# Designing a minibinder for ribosomal protein bL9

The target is large ribosomal subunit protein bL9 from Desulfosudis oleivorans.

Target sequence: MQVILMETVEALGLAGTEVKVAPGYARNFLFPRQKAMAATPANRRRMEQMRAKIELQIAKERGAAQEAAKKLEGVVCRISAKVSNEGRLYGSVTVGDIVEALAARDITVSKKMVLLRENIKEVGTYPVGIYLYKDVVPEISVEIVADEKAE

Starting binder sequence: PSEEEIVEMAAQEILDLALEYKGKDVEGLKVFHKKFQEILNKHSDEIQDEVFDLMRKDPKYKVVLDMLEFLANIHQ

Folding the sequences together gives this model.
Amino acid sequence: MQVILMETVEALGLAGTEVKVAPGYARNFLFPRQKAMAATPANRRRMEQMRAKIELQIAKERGAAQEAAKKLEGVVCRISAKVSNEGRLYGSVTVGDIVEALAARDITVSKKMVLLRENIKEVGTYPVGIYLYKDVVPEISVEIVADEKAE
Amino acid sequence: PSEEEIVEMAAQEILDLALEYKGKDVEGLKVFHKKFQEILNKHSDEIQDEVFDLMRKDPKYKVVLDMLEFLANIHQ
């Protein structure tokens, strides 16, 4: 089913674009939430009347993400952990631990924004992307250091 | 299989998919979203609507709906 996005839907595309979706998903999720409308000739004309407003909203969203990205670039997030003699952690550093460390620095991100493929199991410095917007993914450094008092 | 059995099987397939992708980042959830629609597209429009009716009524499918809400509102 072809639909016109009324708002940007991350998995589908930008507001004002036409995309093909499962019909049940459109009827039961997208339409009731006003995220999309059926791609009829009348609705295409309606979208064109809204075009300037939609483009301004997209520019605002991207601009906000780019400003947030500037604040995240070069951030070093230091996490102390208990380690073995070989530098392996007794546990692991998770996305949750990174989110907490950022929150302690007055930086709020959701767990799903943190691009960590696997939990960290060794000391070291790890580049971690923070997904803010399409093509706006600043990188922070997560530095895992040995706790001074290993037990 | 009956229509009710088909609906339950499709909803279960979607739930299994959601549980596989639960806890993944945005890039992983986009893959979930694509595969979720592929599962729906195997079935008629009526079955797709009934799958959503089931997922809205039964709390065990909350993880599916929460994942869809997250992807729809990431910029809100």

Nothing here has been tested in a lab: all structures and effects on binding are a model's predictions.

1. What does reversing a charge with E27->K do in the binder's second helix? Prediction: no real change. The glutamate only grazes the target's L115, and lysine is just as loosely placed beside L115 and Y131. Neither charge finds a partner, which may explain the tie. The starting sequence remains the working design.

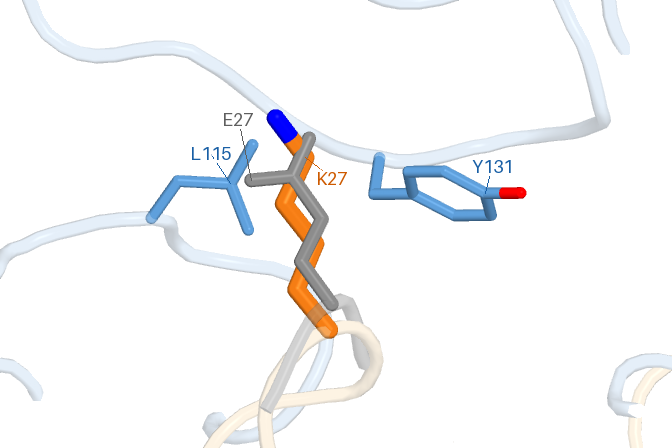
E27->K near the target's L115 and Y131, with the old side chain in gray, the new one in orange and target residues in blue. Throughout, dashed lines are the polar contacts of just the one model drawn; the text follows the consensus of the predictions, so the two can differ.

2. How does Q48->T fare in the third helix? Prediction: a draw, so glutamine stays. Q48 rests against the target's G24 and hydrogen-bonds to its backbone. The shorter threonine loses that bond, and the binder's R56 loses one to the target's N28. These bonds appear dispensable.

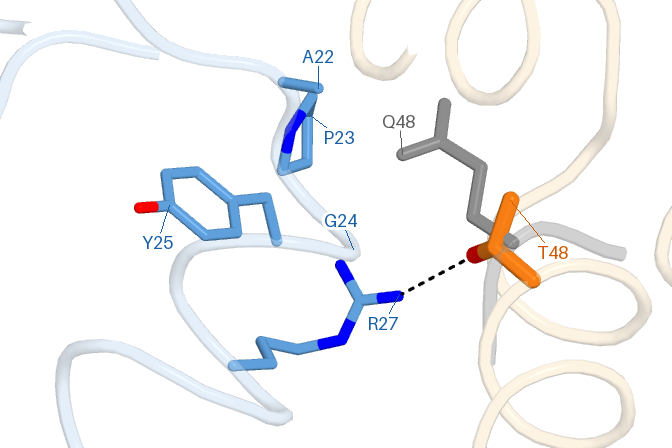
Q48->T with the target's P23, G24 and R27.

3. What comes of F70->Q, a polar swap in the fourth helix? Prediction: neither gain nor loss, and F70 is retained. The ring lies against the target's K112, which glutamine hardly reaches. Nearby, the binder's L71 trades a backbone hydrogen bond with the target's E10 for contact with A11.

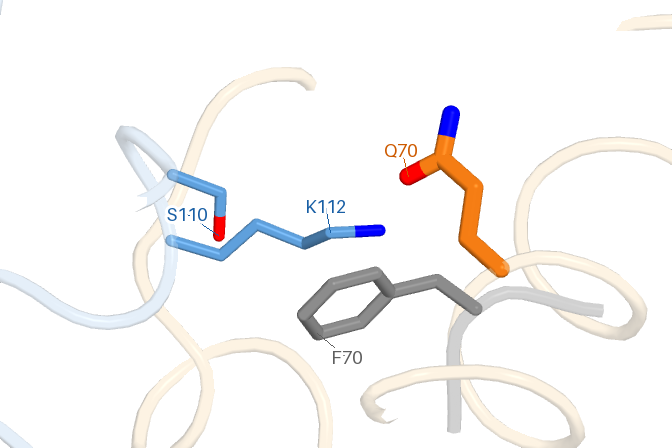
F70->Q beside the target's S110 and K112.

4. Does adding a charge with Q37->E matter in the second helix? Prediction: little difference, so the change is set aside. Glutamate, similar in shape to glutamine, still touches the target's V21 and A22 and bonds to the A22 backbone, but loses contact with Y25.

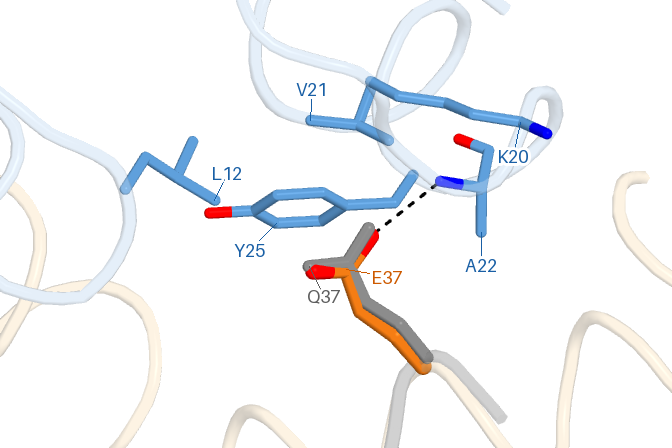
Q37->E with the target's V21, A22 and Y25.

5. What about I74->F, in the binder's C-terminal tail? Prediction: a gain. Isoleucine meets only the target's E10, while phenylalanine also reaches M113 and Y131. The larger ring probably helps by covering these methionine and tyrosine surfaces. The binder's E27 now settles against Y131 too. This variant becomes the working design.

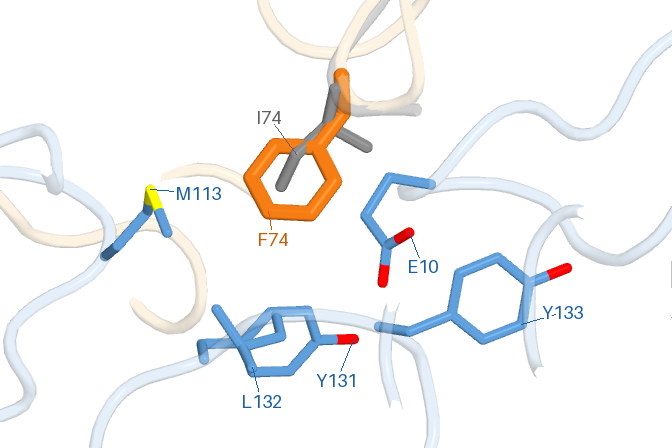
I74->F among the target's E10, M113 and Y131.

6. What happens when L71->A trims the fourth helix? Prediction: a loss, so leucine stays. L71 sits against the target's A11 and shares a backbone hydrogen bond with E10. Alanine makes only faint contact, and the binder's L68 loses touch with the target's Y25. Variant 3 gave up the same bond without penalty, so reduced packing is the likelier cause.

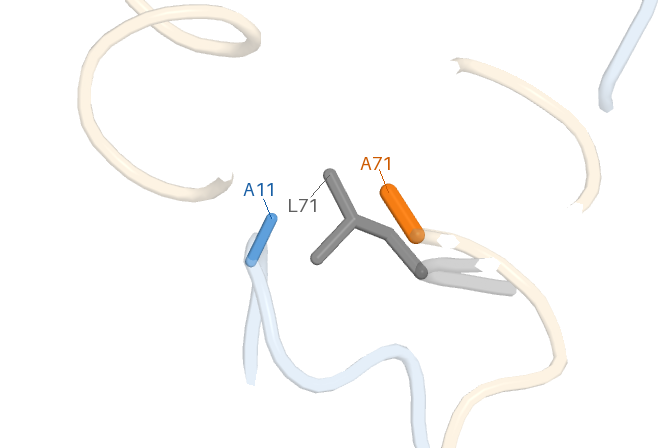
L71->A beside the target's A11.

7. How does D25->N do in the loop before the second helix? Prediction: level with the working design, which keeps D25. Both side chains lie against the target's K112 and L115. Aspartate forms no salt bridge with that lysine, so removing its charge may sacrifice little.

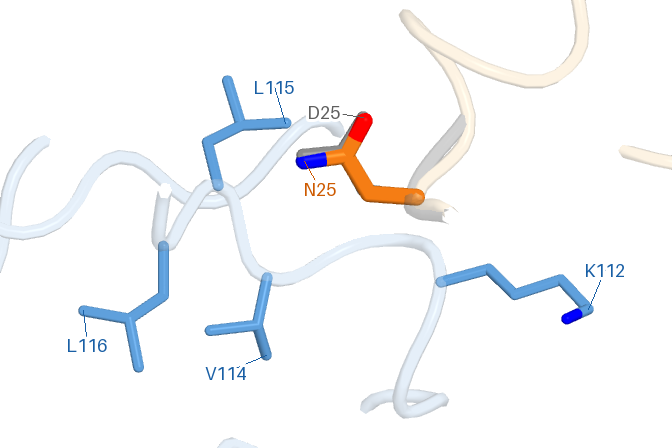
D25->N near the target's K112 and L115.

8. Does K30->R make a difference in the second helix? Prediction: no appreciable shift, and K30 remains. Arginine preserves lysine's salt bridge to the target's E10, its hydrogen bond to Y131 and its contact with A11. Either positive side chain seems able to do this job.

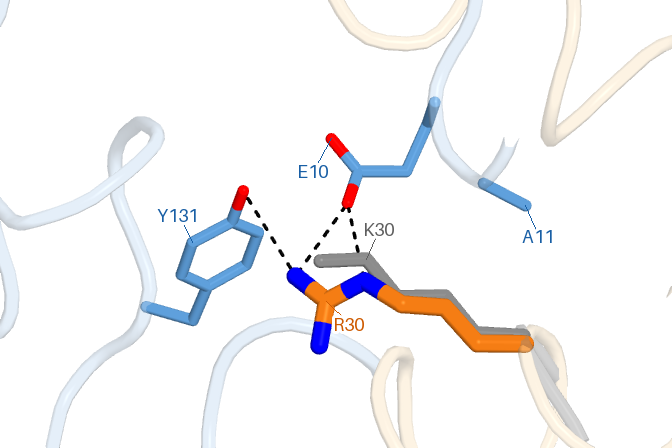
K30->R with the target's E10, A11 and Y131.

9. What follows from F74->P in the tail? Prediction: the variant suffers a loss and is discarded. Proline keeps contact with the target's E10 but gives up M113 and Y131. The binder's neighboring H75 also lets go of the target's T8, E10 and Y133, perhaps because proline constrains the backbone.

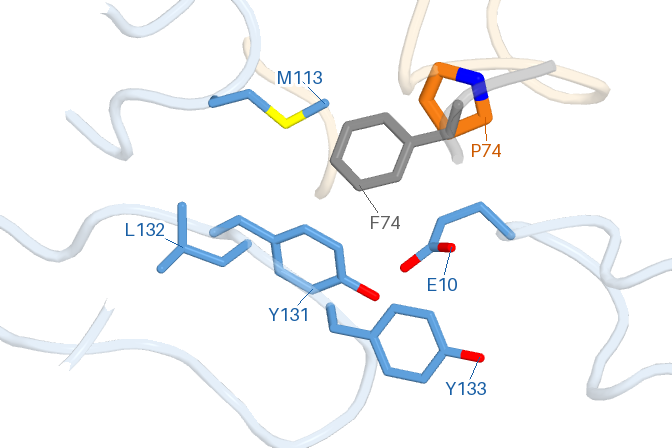
F74->P among the target's E10, M113, Y131 and Y133.

10. Where does E69->N leave the fourth helix? Prediction: binding is about the same, so E69 is kept. Glutamate touches the target's F29 and forms a salt bridge with R33. Asparagine holds on to F29 and hydrogen-bonds to R33, apparently an adequate substitute.

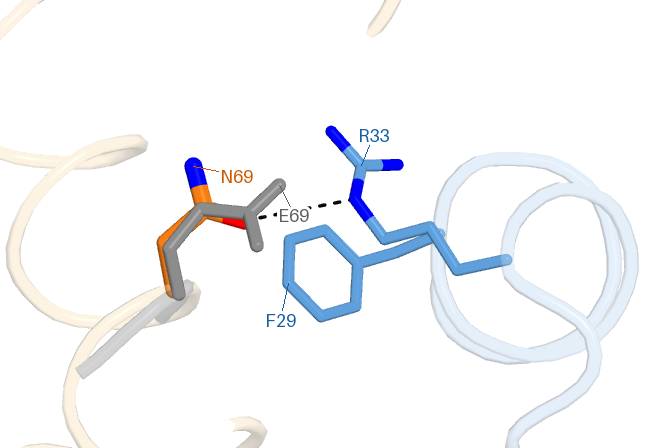
E69->N beside the target's F29 and R33.

11. What does the hydrophobic swap D49->I do in the third helix? Prediction: another tie, leaving D49 in place. Aspartate forms a salt bridge with the target's R27 and a hydrogen bond with N28. Isoleucine loses the bridge and bonds to N28 through its own backbone. Exposed salt bridges often add little, because water competes for the charges.

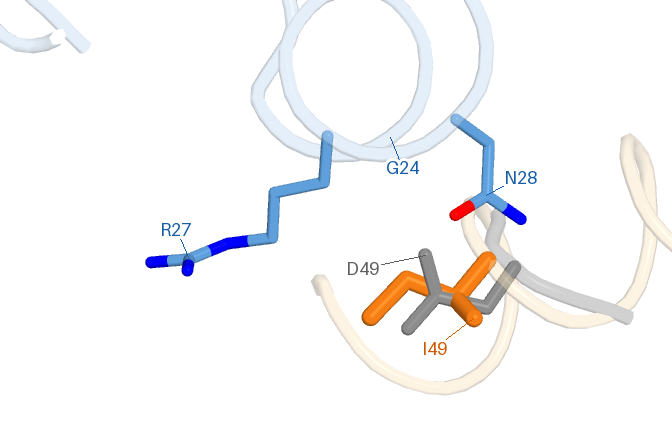
D49->I with the target's R27 and N28.

12. How does E27->L turn out in the second helix? Prediction: it brings a gain and joins F74 in the working design. Glutamate and leucine both rest against the target's L115 and Y131, so the contacts alone do not explain it. Leucine plausibly suits these largely nonpolar neighbors better than a charge does. That fits lysine's lack of benefit, although lysine was tried before F74 arrived.

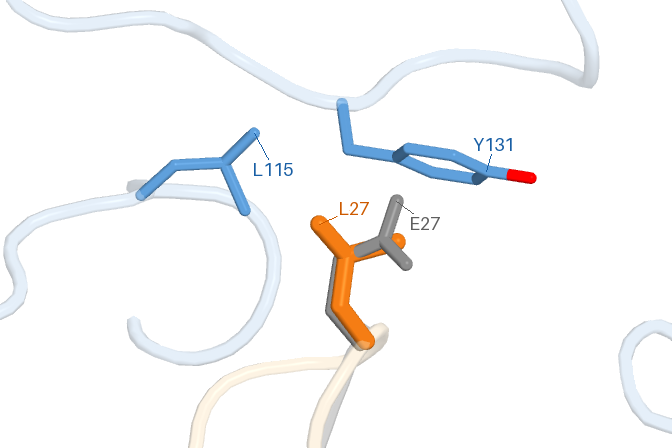
E27->L against the target's L115 and Y131.

13. What is the effect of F74->V in the tail? Prediction: a loss, so phenylalanine stays. The ring now spans the target's E10, M113, Y131 and L132, while valine reaches only E10, as isoleucine and proline did. Being hydrophobic seems insufficient here without the size to reach across.

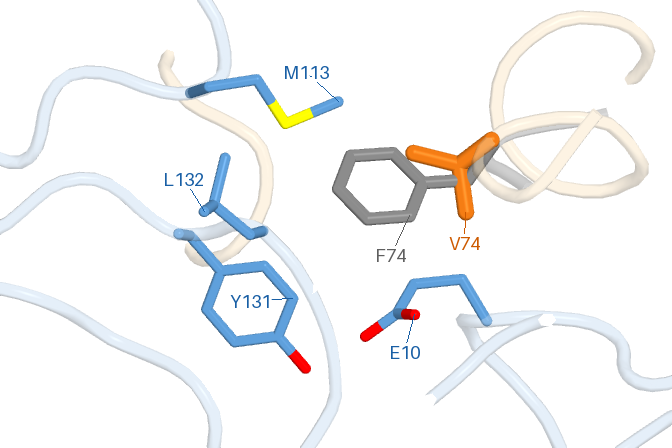
F74->V among the target's E10, M113, Y131 and L132.

14. Does shortening a second-helix side chain with L40->A matter? Prediction: essentially no effect, and L40 is retained. Leucine leans on the target's A22, which alanine merely brushes. This small contact appears to contribute little.

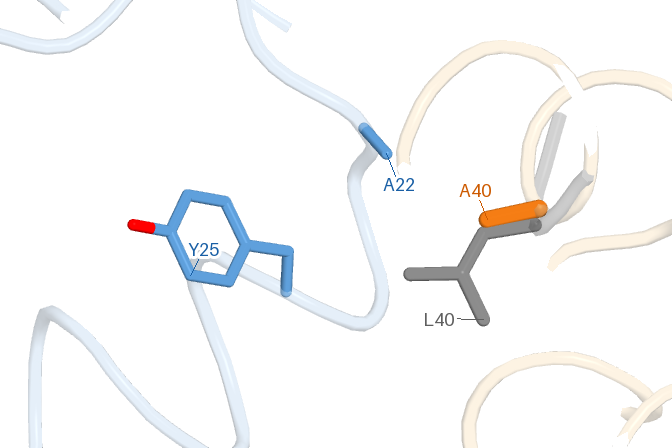
L40->A near the target's A22 and Y25.

15. What does Q37->L do in the same helix? Prediction: the two come out even, so Q37 stays. Leucine keeps contact with the target's Y25 but loses V21 and A22, including the hydrogen bond. Glutamate in variant 4 did the reverse, suggesting that neither set of contacts is essential by itself.

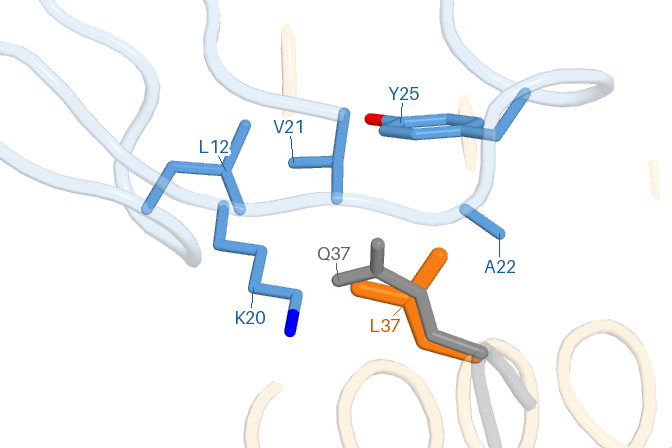
Q37->L with the target's V21, A22 and Y25.

16. What does a ring do in the fourth helix, with L65->F? Prediction: no meaningful change, and the working design keeps L65. Leucine only skims the target's F29, and phenylalanine only skims F29 and R33. The added bulk probably achieves little because it never packs closely.

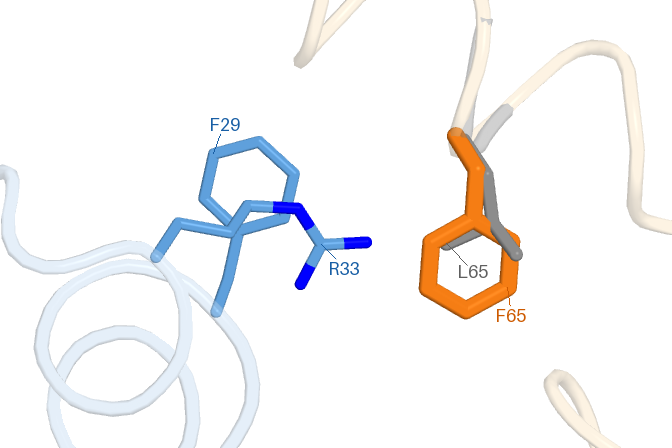
L65->F near the target's F29 and R33.

17. How does E69->Q compare in the fourth helix? Prediction: on a par, so glutamate remains. Glutamine replaces the salt bridge to the target's R33 with a hydrogen bond and loses contact with F29. As with asparagine, a neutral polar partner seems enough for R33.

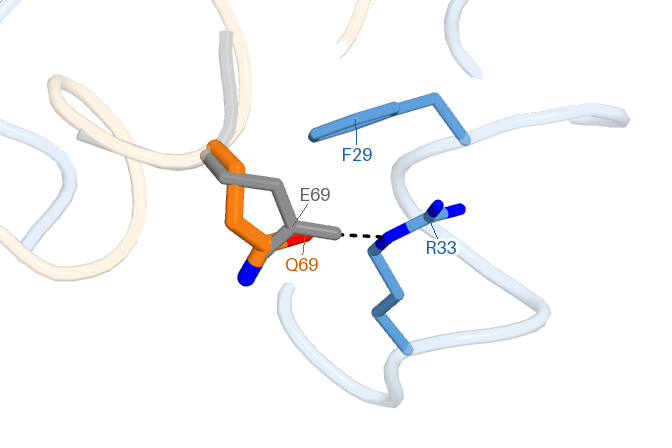
E69->Q beside the target's F29 and R33.

The best design carries I74->F and E27->L. Together they give a large predicted gain over the start, with a confidently modelled interface.

Final binder sequence: PSEEEIVEMAAQEILDLALEYKGKDVLGLKVFHKKFQEILNKHSDEIQDEVFDLMRKDPKYKVVLDMLEFLANFHQ

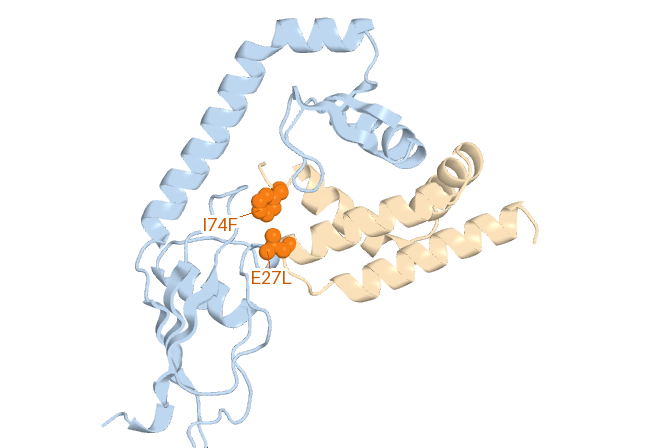
The final complex, with the target in pale blue, the binder in pale orange and the side chains that differ from the start as orange spheres.

What does this target want from a binder? The predictions favor nonpolar coverage around the target's Y131: a large ring at binder position 74, reaching M113 and L132, and leucine at 27, against L115. They also favor leucine at 71, beside the target's A11. They argue against valine or proline at 74 and alanine at 71, and rate isoleucine at 74 and glutamate at 27 below their replacements.

Elsewhere, the binder's H33, F36, F52 and L68 surround the target's Y25, and F52, L68 and A72 meet F29, though none of these was varied. At binder position 30, either lysine or arginine pairs with the target's E10, while at 69 an acid or an amide serves for R33. Binder positions 25, 37, 40, 48, 49, 65 and 70 tolerate the single changes tried, with no predicted benefit.